Biochemist: The target is a DUF1311 domain-containing protein from Betaproteobacteria, with the sequence: MQACHDKADTQYDMNRCAGQDYELAERALNQVYRAVLARHAEDALLVQKLRAAQAAWLRWRAAELAALYPEHDKRFAYGSVYPMCQAAVQAGLMRERTAQLRRWLDGVKEGDVCSGSLPLKP

The starting binder is: MNEEIEFDFDGDGAGVNLTIDELITYFQQSFAVKKYDEEFKKKNPEAFELAEKLLEKYKKYKEGDPELAKEIVEILKEFIKKVRA

Here is the predicted structure of the unmutated complex.
């Protein structure tokens, strides 16, 4: 992504760069979600709850974006930066969710009494 | 009743259950960058045709034709394949 922004001269170029970053964040999120479901596949109840949590997170993300950009005519209301800005917001939200999900792979230290069913670090 | 449909964004079995309204919201928010990208439009005219078709079918779905739900899902799947190819 840094190389794309280094060459970007116009808002059009910057929108494209933000779109590329969005796609990287989306792939990372989908990869960790898939890995989490695979890692815990023998625990059907946990998988059911993790799928439900992911669906709820997607609904929350959509609502968060709708609250940030409520106007129907996005280009008129928010200008030429809108594609870049909303993509950057989504990428940030997806990276935060990726980190949350990664705990189900990496585990937490023994003695964290509030970790619930999260796995323990080796 | 808003029926949830299992949608697998990557085709690898790791799907989520969402309604048609929620899937279209996801599409519109994800497509927003590409919507204004003239180079993408020139290289991917079929993706834009699918996007237009998707929104037209969704409009009819909202007008009270719930049988369009399956067609909307199939168009969205085809769109995702085109933009990821």
């Amino acid at each position: 992504m840094q190389a794309c922004h280094d060459k970007a001269d116009t808002q059009y170029d910057m929108n494209r760069c933000a779109g590329q970053d969005y796609e990287l964040a989306e792939r990372a999120l989908n990869q960790v979600y898939r890995a989490v479901l695979a890692r815990h596949a023998e625990d059907a109840l946990l998988v059911q709850k993790l799928r439900a949590a992911q669906a709820a997170w997607l609904r929350w993300r959509a609502a968060e974006l709708a609250a940030l950009y409520p106007e129907h005519d996005k280009r008129f209301a928010y200008g030429s930066v809108y594609p870049m800005c909303q993509a950057a917001v989504q990428a940030g939200l997806m990276r935060e969710r990726t980190a949350q999900l990664r705990r189900w792979l990496d585990g937490v230290k023994e003695g964290d009494v509030c970790s619930g069913s999260l796995p323990l670090k080796p | 009743m808003n029926e949830e449909i299992e949608f697998d964004f990557d085709g690898d079995g790791a799907g989520v259950n969402l309604t048609i309204d929620e899937l279209i919201t996801y599409f519109q928010q994800s497509f927003a960058v590409k919507k204004y990208d003239e180079e993408f439009k020139k290289k991917n005219p079929e993706a834009f045709e699918l996007a237009e078709k998707l929104l037209e079918k969704y409009k009819k779905y909202k007008e009270g034709d719930p049988e369009l739900a399956k067609e909307i899902v199939e168009i969205l799947k085809e769109f995702i394949k085109k933009v990821r190819a």

Structural biologist: None of these binders has been made or tested; all structures and outcomes are computed.

Biochemist: What is the predicted effect of D12N+I80K on binding?

Structural biologist: Improvement. The binder's loop residue Asn12 still touches target Arg34, though without the aspartate's salt bridge. In helix 4, Lys80 pairs with target Glu26, where isoleucine had no steady contact. That pairing may help, but the changes aren't separated. Both enter the baseline.

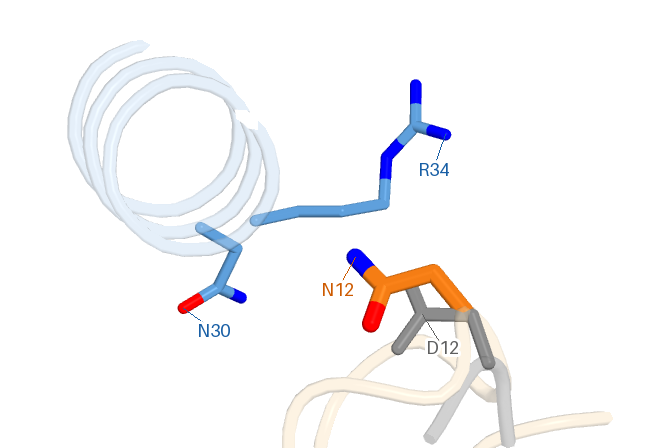
D12N beside target Asn30 and Arg34, with the old side chain gray, the new one orange and target residues blue. Dashes in these pictures mark polar contacts in a single prediction; the discussion ignores those that don't recur across predictions.

Biochemist: How would Q29R change the interaction?

Structural biologist: It is predicted to weaken it. In helix 1, arginine keeps glutamine's contacts with target Ala62 and Leu65, but the backbone hydrogen bond shifts from target Gln90 to Gln86. Binder Ser30 loses its bond to target Tyr22, so the longer side chain may unsettle its neighbors.

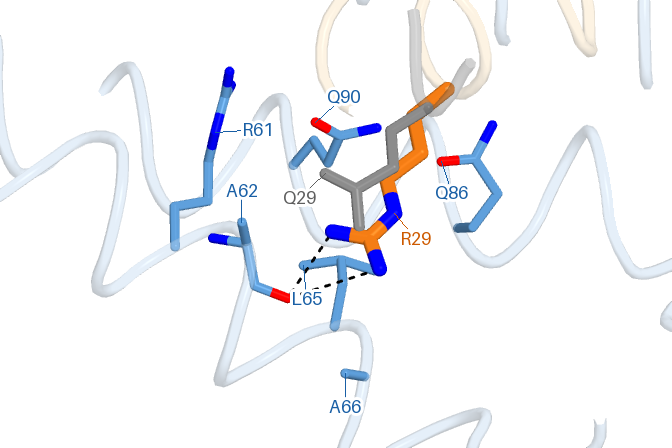
Q29R among target Ala62, Leu65, Gln86 and Gln90.

Biochemist: Does G15D+Y36Q strengthen or weaken the grip?

Structural biologist: Weakens it greatly in the prediction, leaving no reliable placement. Binder Gly15, in strand 2, makes backbone hydrogen bonds with target Tyr33 and Arg51, perhaps with little room for a side chain. Binder Tyr36 lies against target Arg75 and Pro83. Either replacement could be responsible.

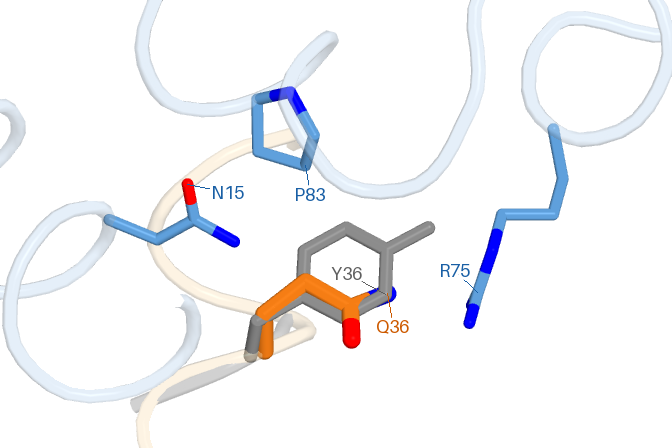
Y36Q near target Asn15, Arg75 and Pro83.

Biochemist: Would you keep A32G or drop it?

Structural biologist: Drop it; predicted binding suffers badly, and the binder's position becomes uncertain. Its Ala32 only grazes target Pro83 and Gln86, so contacts hardly explain this. Glycine's flexibility may destabilize helix 1.

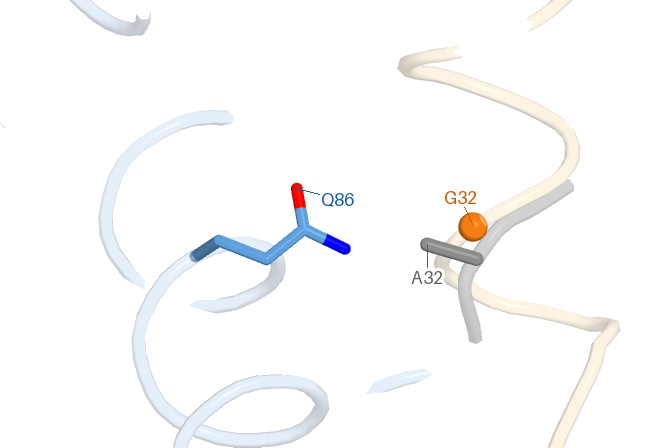
A32G beside target Gln86.

Biochemist: What is the forecast for E6S?

Structural biologist: Decline. Binder Glu6, in strand 1, forms a salt bridge with target Arg51. Short, neutral serine scarcely reaches it, which probably explains the loss.

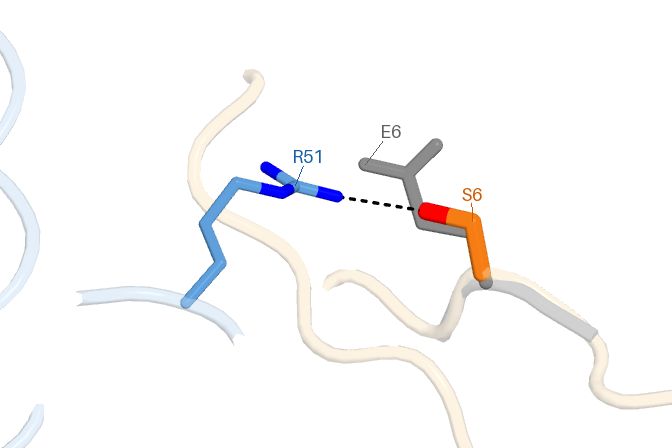
E6S beside target Arg51.

Biochemist: What would E22N+Q29K do to the interaction?

Structural biologist: It would weaken it sharply; no convincing complex is predicted. In helix 1, Asn22 lacks the charge that paired glutamate with target Arg59. Lys29 replaces the glutamine bonded to target Ala62 and puts positive charge near target Arg61. Both could hurt.

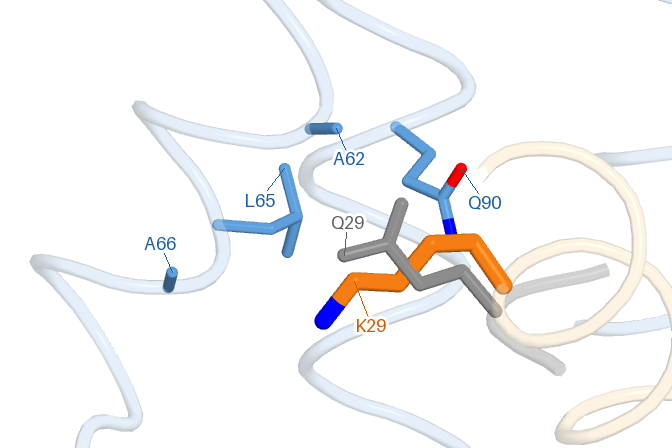
Q29K near target Ala62, Leu65, Ala66 and Gln90.

Biochemist: Does Q29E tighten or loosen the hold?

Structural biologist: Loosens it, in the model. Glutamate gains a salt bridge with target Arg61 but cannot donate glutamine's hydrogen bond to the backbone of target Ala62. Binder Ser30 again loses target Tyr22. The new charge apparently doesn't compensate.

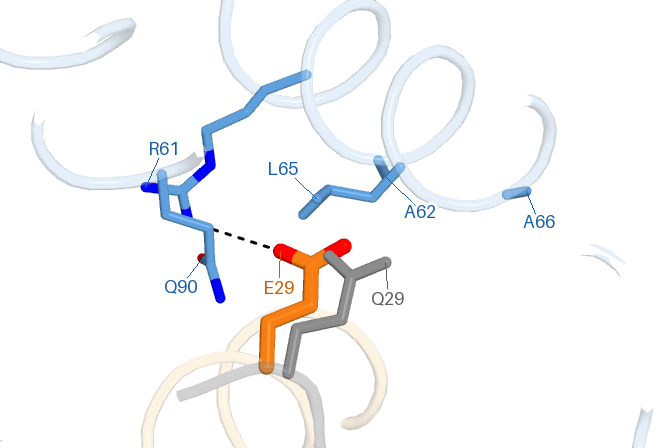
Q29E among target Arg61, Ala62, Leu65 and Gln90.

Biochemist: Is N17V+K35M one to keep or drop?

Structural biologist: Keep it; predicted binding improves, making this the baseline. Binder Asn17 only brushes target Ala55 and Arg59, whereas Val17 makes a backbone hydrogen bond with Arg59. Valine suits strands and may steady strand 2. Neither lysine nor methionine at binder position 35 holds a contact, but that change could still contribute.

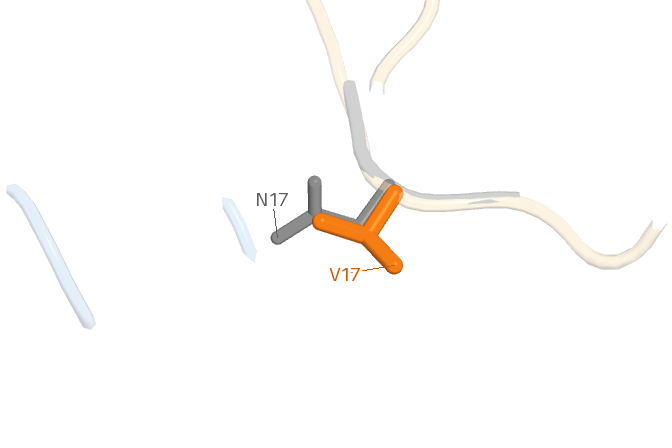
N17V, with no target residue close enough to draw.

Biochemist: What binding effect is expected from D10E?

Structural biologist: None. Either acid in this binder loop touches and hydrogen-bonds to target Asn30, so the extra length seems tolerated. The baseline keeps Asp10.

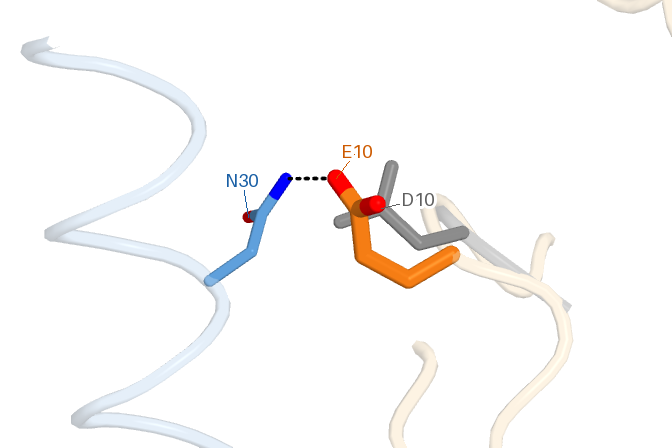
D10E beside target Asn30.

Biochemist: How would V33S+D37Q affect the interaction?

Structural biologist: It is expected to weaken it severely, with no dependable binding arrangement. Binder Val33, in helix 1, rests against target Gly19 and Pro83, a nonpolar contact that serine would fill poorly. Binder Asp37, in the following loop, hydrogen-bonds to target Tyr12. The blame can't be divided.

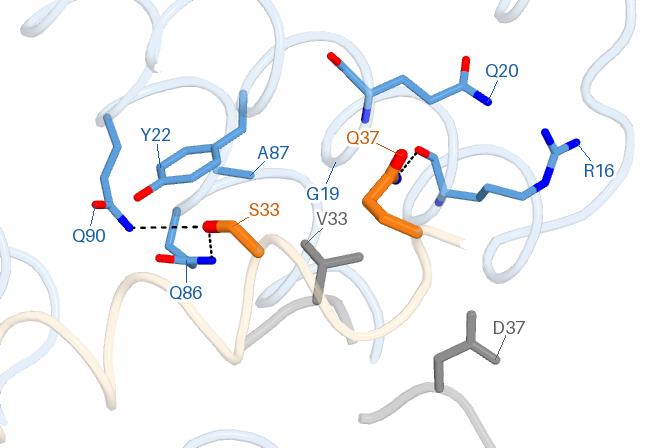
V33S+D37Q near target Arg16, Gly19, Tyr22 and Ala87.

Biochemist: Is the grip stronger or weaker with F9H?

Structural biologist: Weaker, as modelled. The binder's loop residue Phe9 sits against target Asn30 and Leu58. Histidine hydrogen-bonds to target Glu26 and Asn30 but leaves Leu58, suggesting that the hydrophobic contact is worth more.

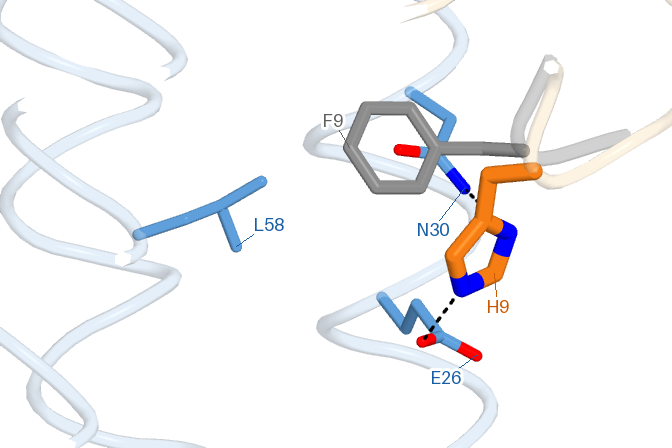
F9H near target Glu26, Asn30 and Leu58.

Biochemist: Would you keep or drop F9L?

Structural biologist: Keep it; computed binding improves, and it becomes the baseline. Leucine gives up target Asn30 but holds target Leu58, while binder Asp10 trades its hydrogen bond with Asn30 for a salt bridge with target Arg34. A smaller hydrophobic side chain may let the loop settle better.

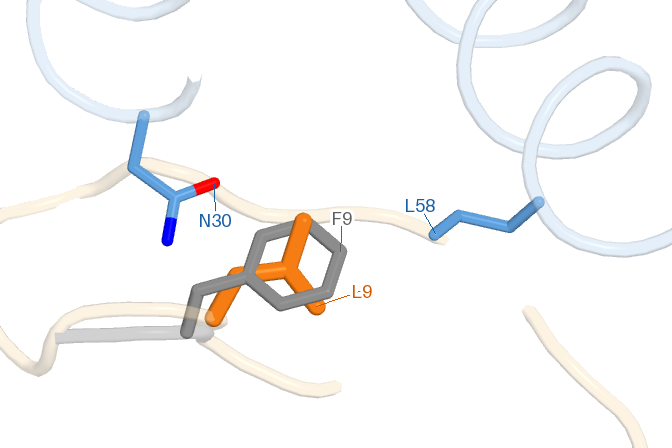
F9L near target Asn30 and Leu58.

Biochemist: How would you sum up the prediction for V16K+S30F?

Structural biologist: Steep decline, with the binder no longer placed reliably. Its Val16, in strand 2, nestles against target Tyr33, Gln54 and Leu58, a largely nonpolar patch ill-suited to lysine. Phenylalanine cannot make binder Ser30's hydrogen bonds to target Tyr22 and Arg61. Either might suffice.

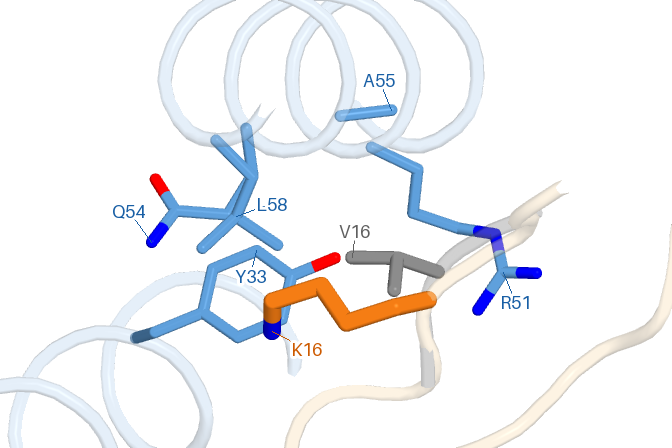
V16K, laid onto the earlier design's pose, near target Tyr33, Gln54 and Leu58.

Biochemist: How would D10H+N12Y alter the interaction?

Structural biologist: It would weaken it greatly, by prediction. Binder His10 contacts target Glu26 and Asn30 but loses the salt bridge to target Arg34. Binder Tyr12 keeps Arg34 and adds Asn30. Binder Gly15 and Val16 lose target Tyr33, and binder Glu6 loses target Arg51, so the bulkier loop may displace the strands.

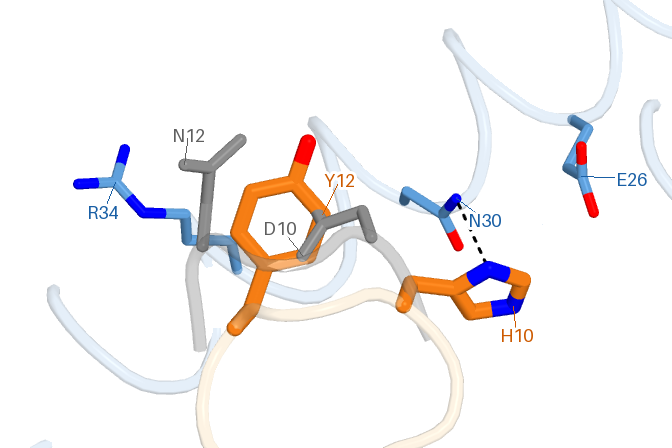
D10H+N12Y near target Glu26, Asn30 and Arg34.

Biochemist: Does A14W+K34H strengthen or weaken the hold?

Structural biologist: Weakens it markedly in the model. In the binder's loop, Trp14 keeps target Arg34 and reaches Leu37, but loses alanine's contact with Tyr33. In helix 1, His34 hydrogen-bonds to target Glu23 where lysine made a salt bridge. Added bulk, lost charge or both may be at fault.

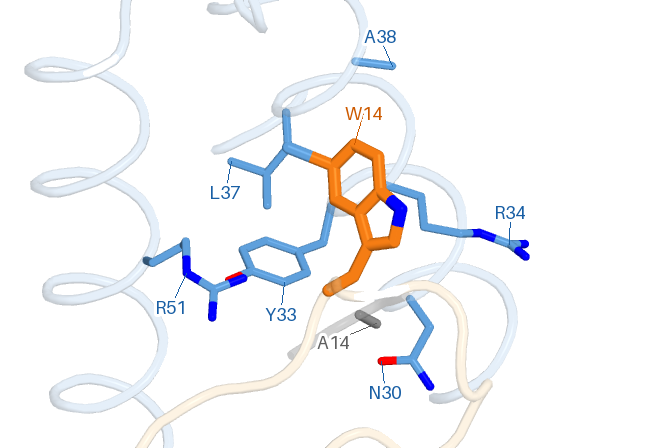
A14W near target Tyr33, Arg34 and Leu37.

Biochemist: Should E22K+V33F be kept or dropped?

Structural biologist: Dropped; predicted binding suffers heavily, and no trustworthy complex emerges. Binder Lys22 would face target Arg59 with a like charge instead of a salt bridge. Binder Phe33 may be too large for valine's place against target Gly19 and Pro83. Neither effect is isolated.

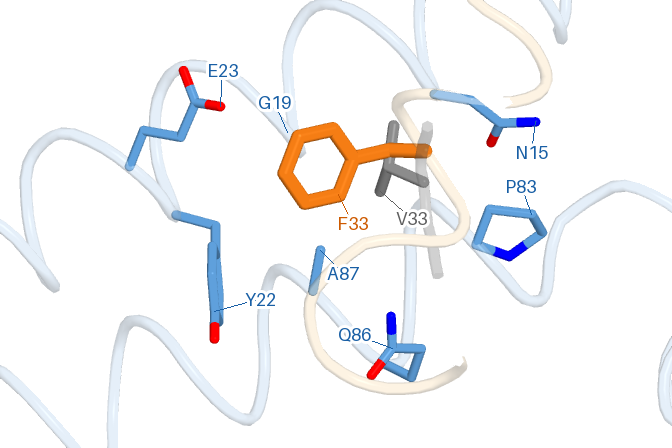
V33F near target Gly19, Tyr22 and Pro83.

Biochemist: What is predicted for Q29E on the current baseline?

Structural biologist: Decline. Glutamate again exchanges the hydrogen bond to target Ala62 for a salt bridge with target Arg61. Binder Ser30 loses its own bond to Arg61, so the two may compete.

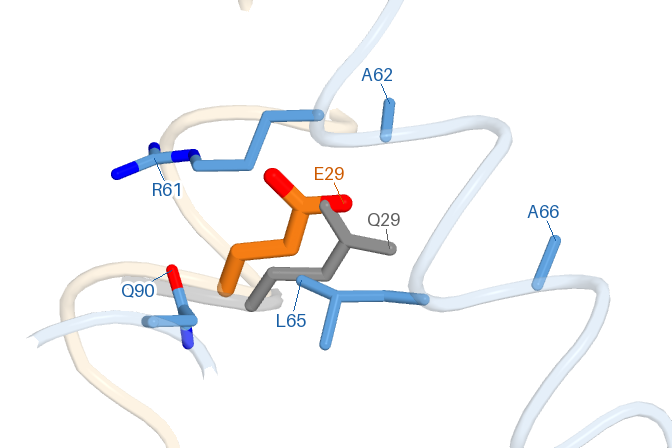
Q29E near target Arg61, Ala62, Leu65 and Gln90.

Biochemist: Which design is best overall?

Structural biologist: The one carrying F9L+D12N+N17V+K35M+I80K, confidently placed and predicted to bind far better than the start: MNEEIEFDLDGNGAGVVLTIDELITYFQQSFAVKMYDEEFKKKNPEAFELAEKLLEKYKKYKEGDPELAKEIVEILKEFKKKVRA

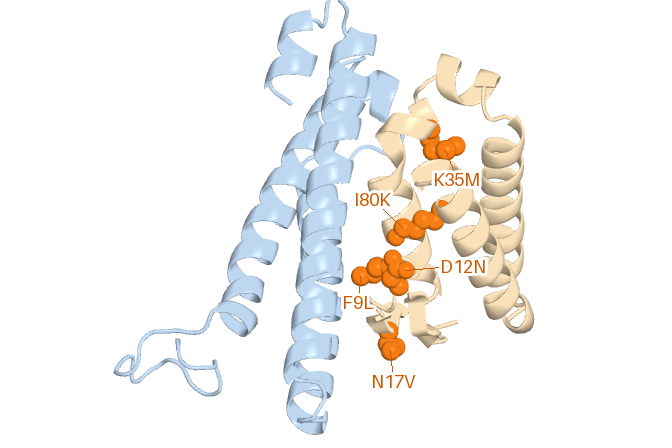
The final complex, with the target pale blue, the binder pale orange and changed side chains as orange spheres.

Biochemist: What does this target want from a binder?

Structural biologist: The predictions favor charges that complement the target: binder Glu6, Asp10 and Glu22 opposite target Arg51, Arg34 and Arg59, and binder Lys34 opposite target Glu23. In the final model, binder Arg84 pairs with target Glu23 and Glu26, while binder Lys80 has no steady contact.

They also favor modest hydrophobic side chains: binder Leu9 and Val16 at target Leu58, and binder Val33 at target Gly19 and Pro83. Binder Gln29 suits the backbone of target Ala62, and binder Ala14, Gly15 and Ser30 seem best left small. Binder Tyr36 and Asp37 extend the interface to target Pro83 and Tyr12.

They argue against serine at binder position 6, histidine at 9, charge at 29 and glycine at 32. Bulk at 12, 14, 30 or 33, charge at 15 or 16, and losing the acid at 10 or 22 also look risky, though that evidence comes only from paired changes.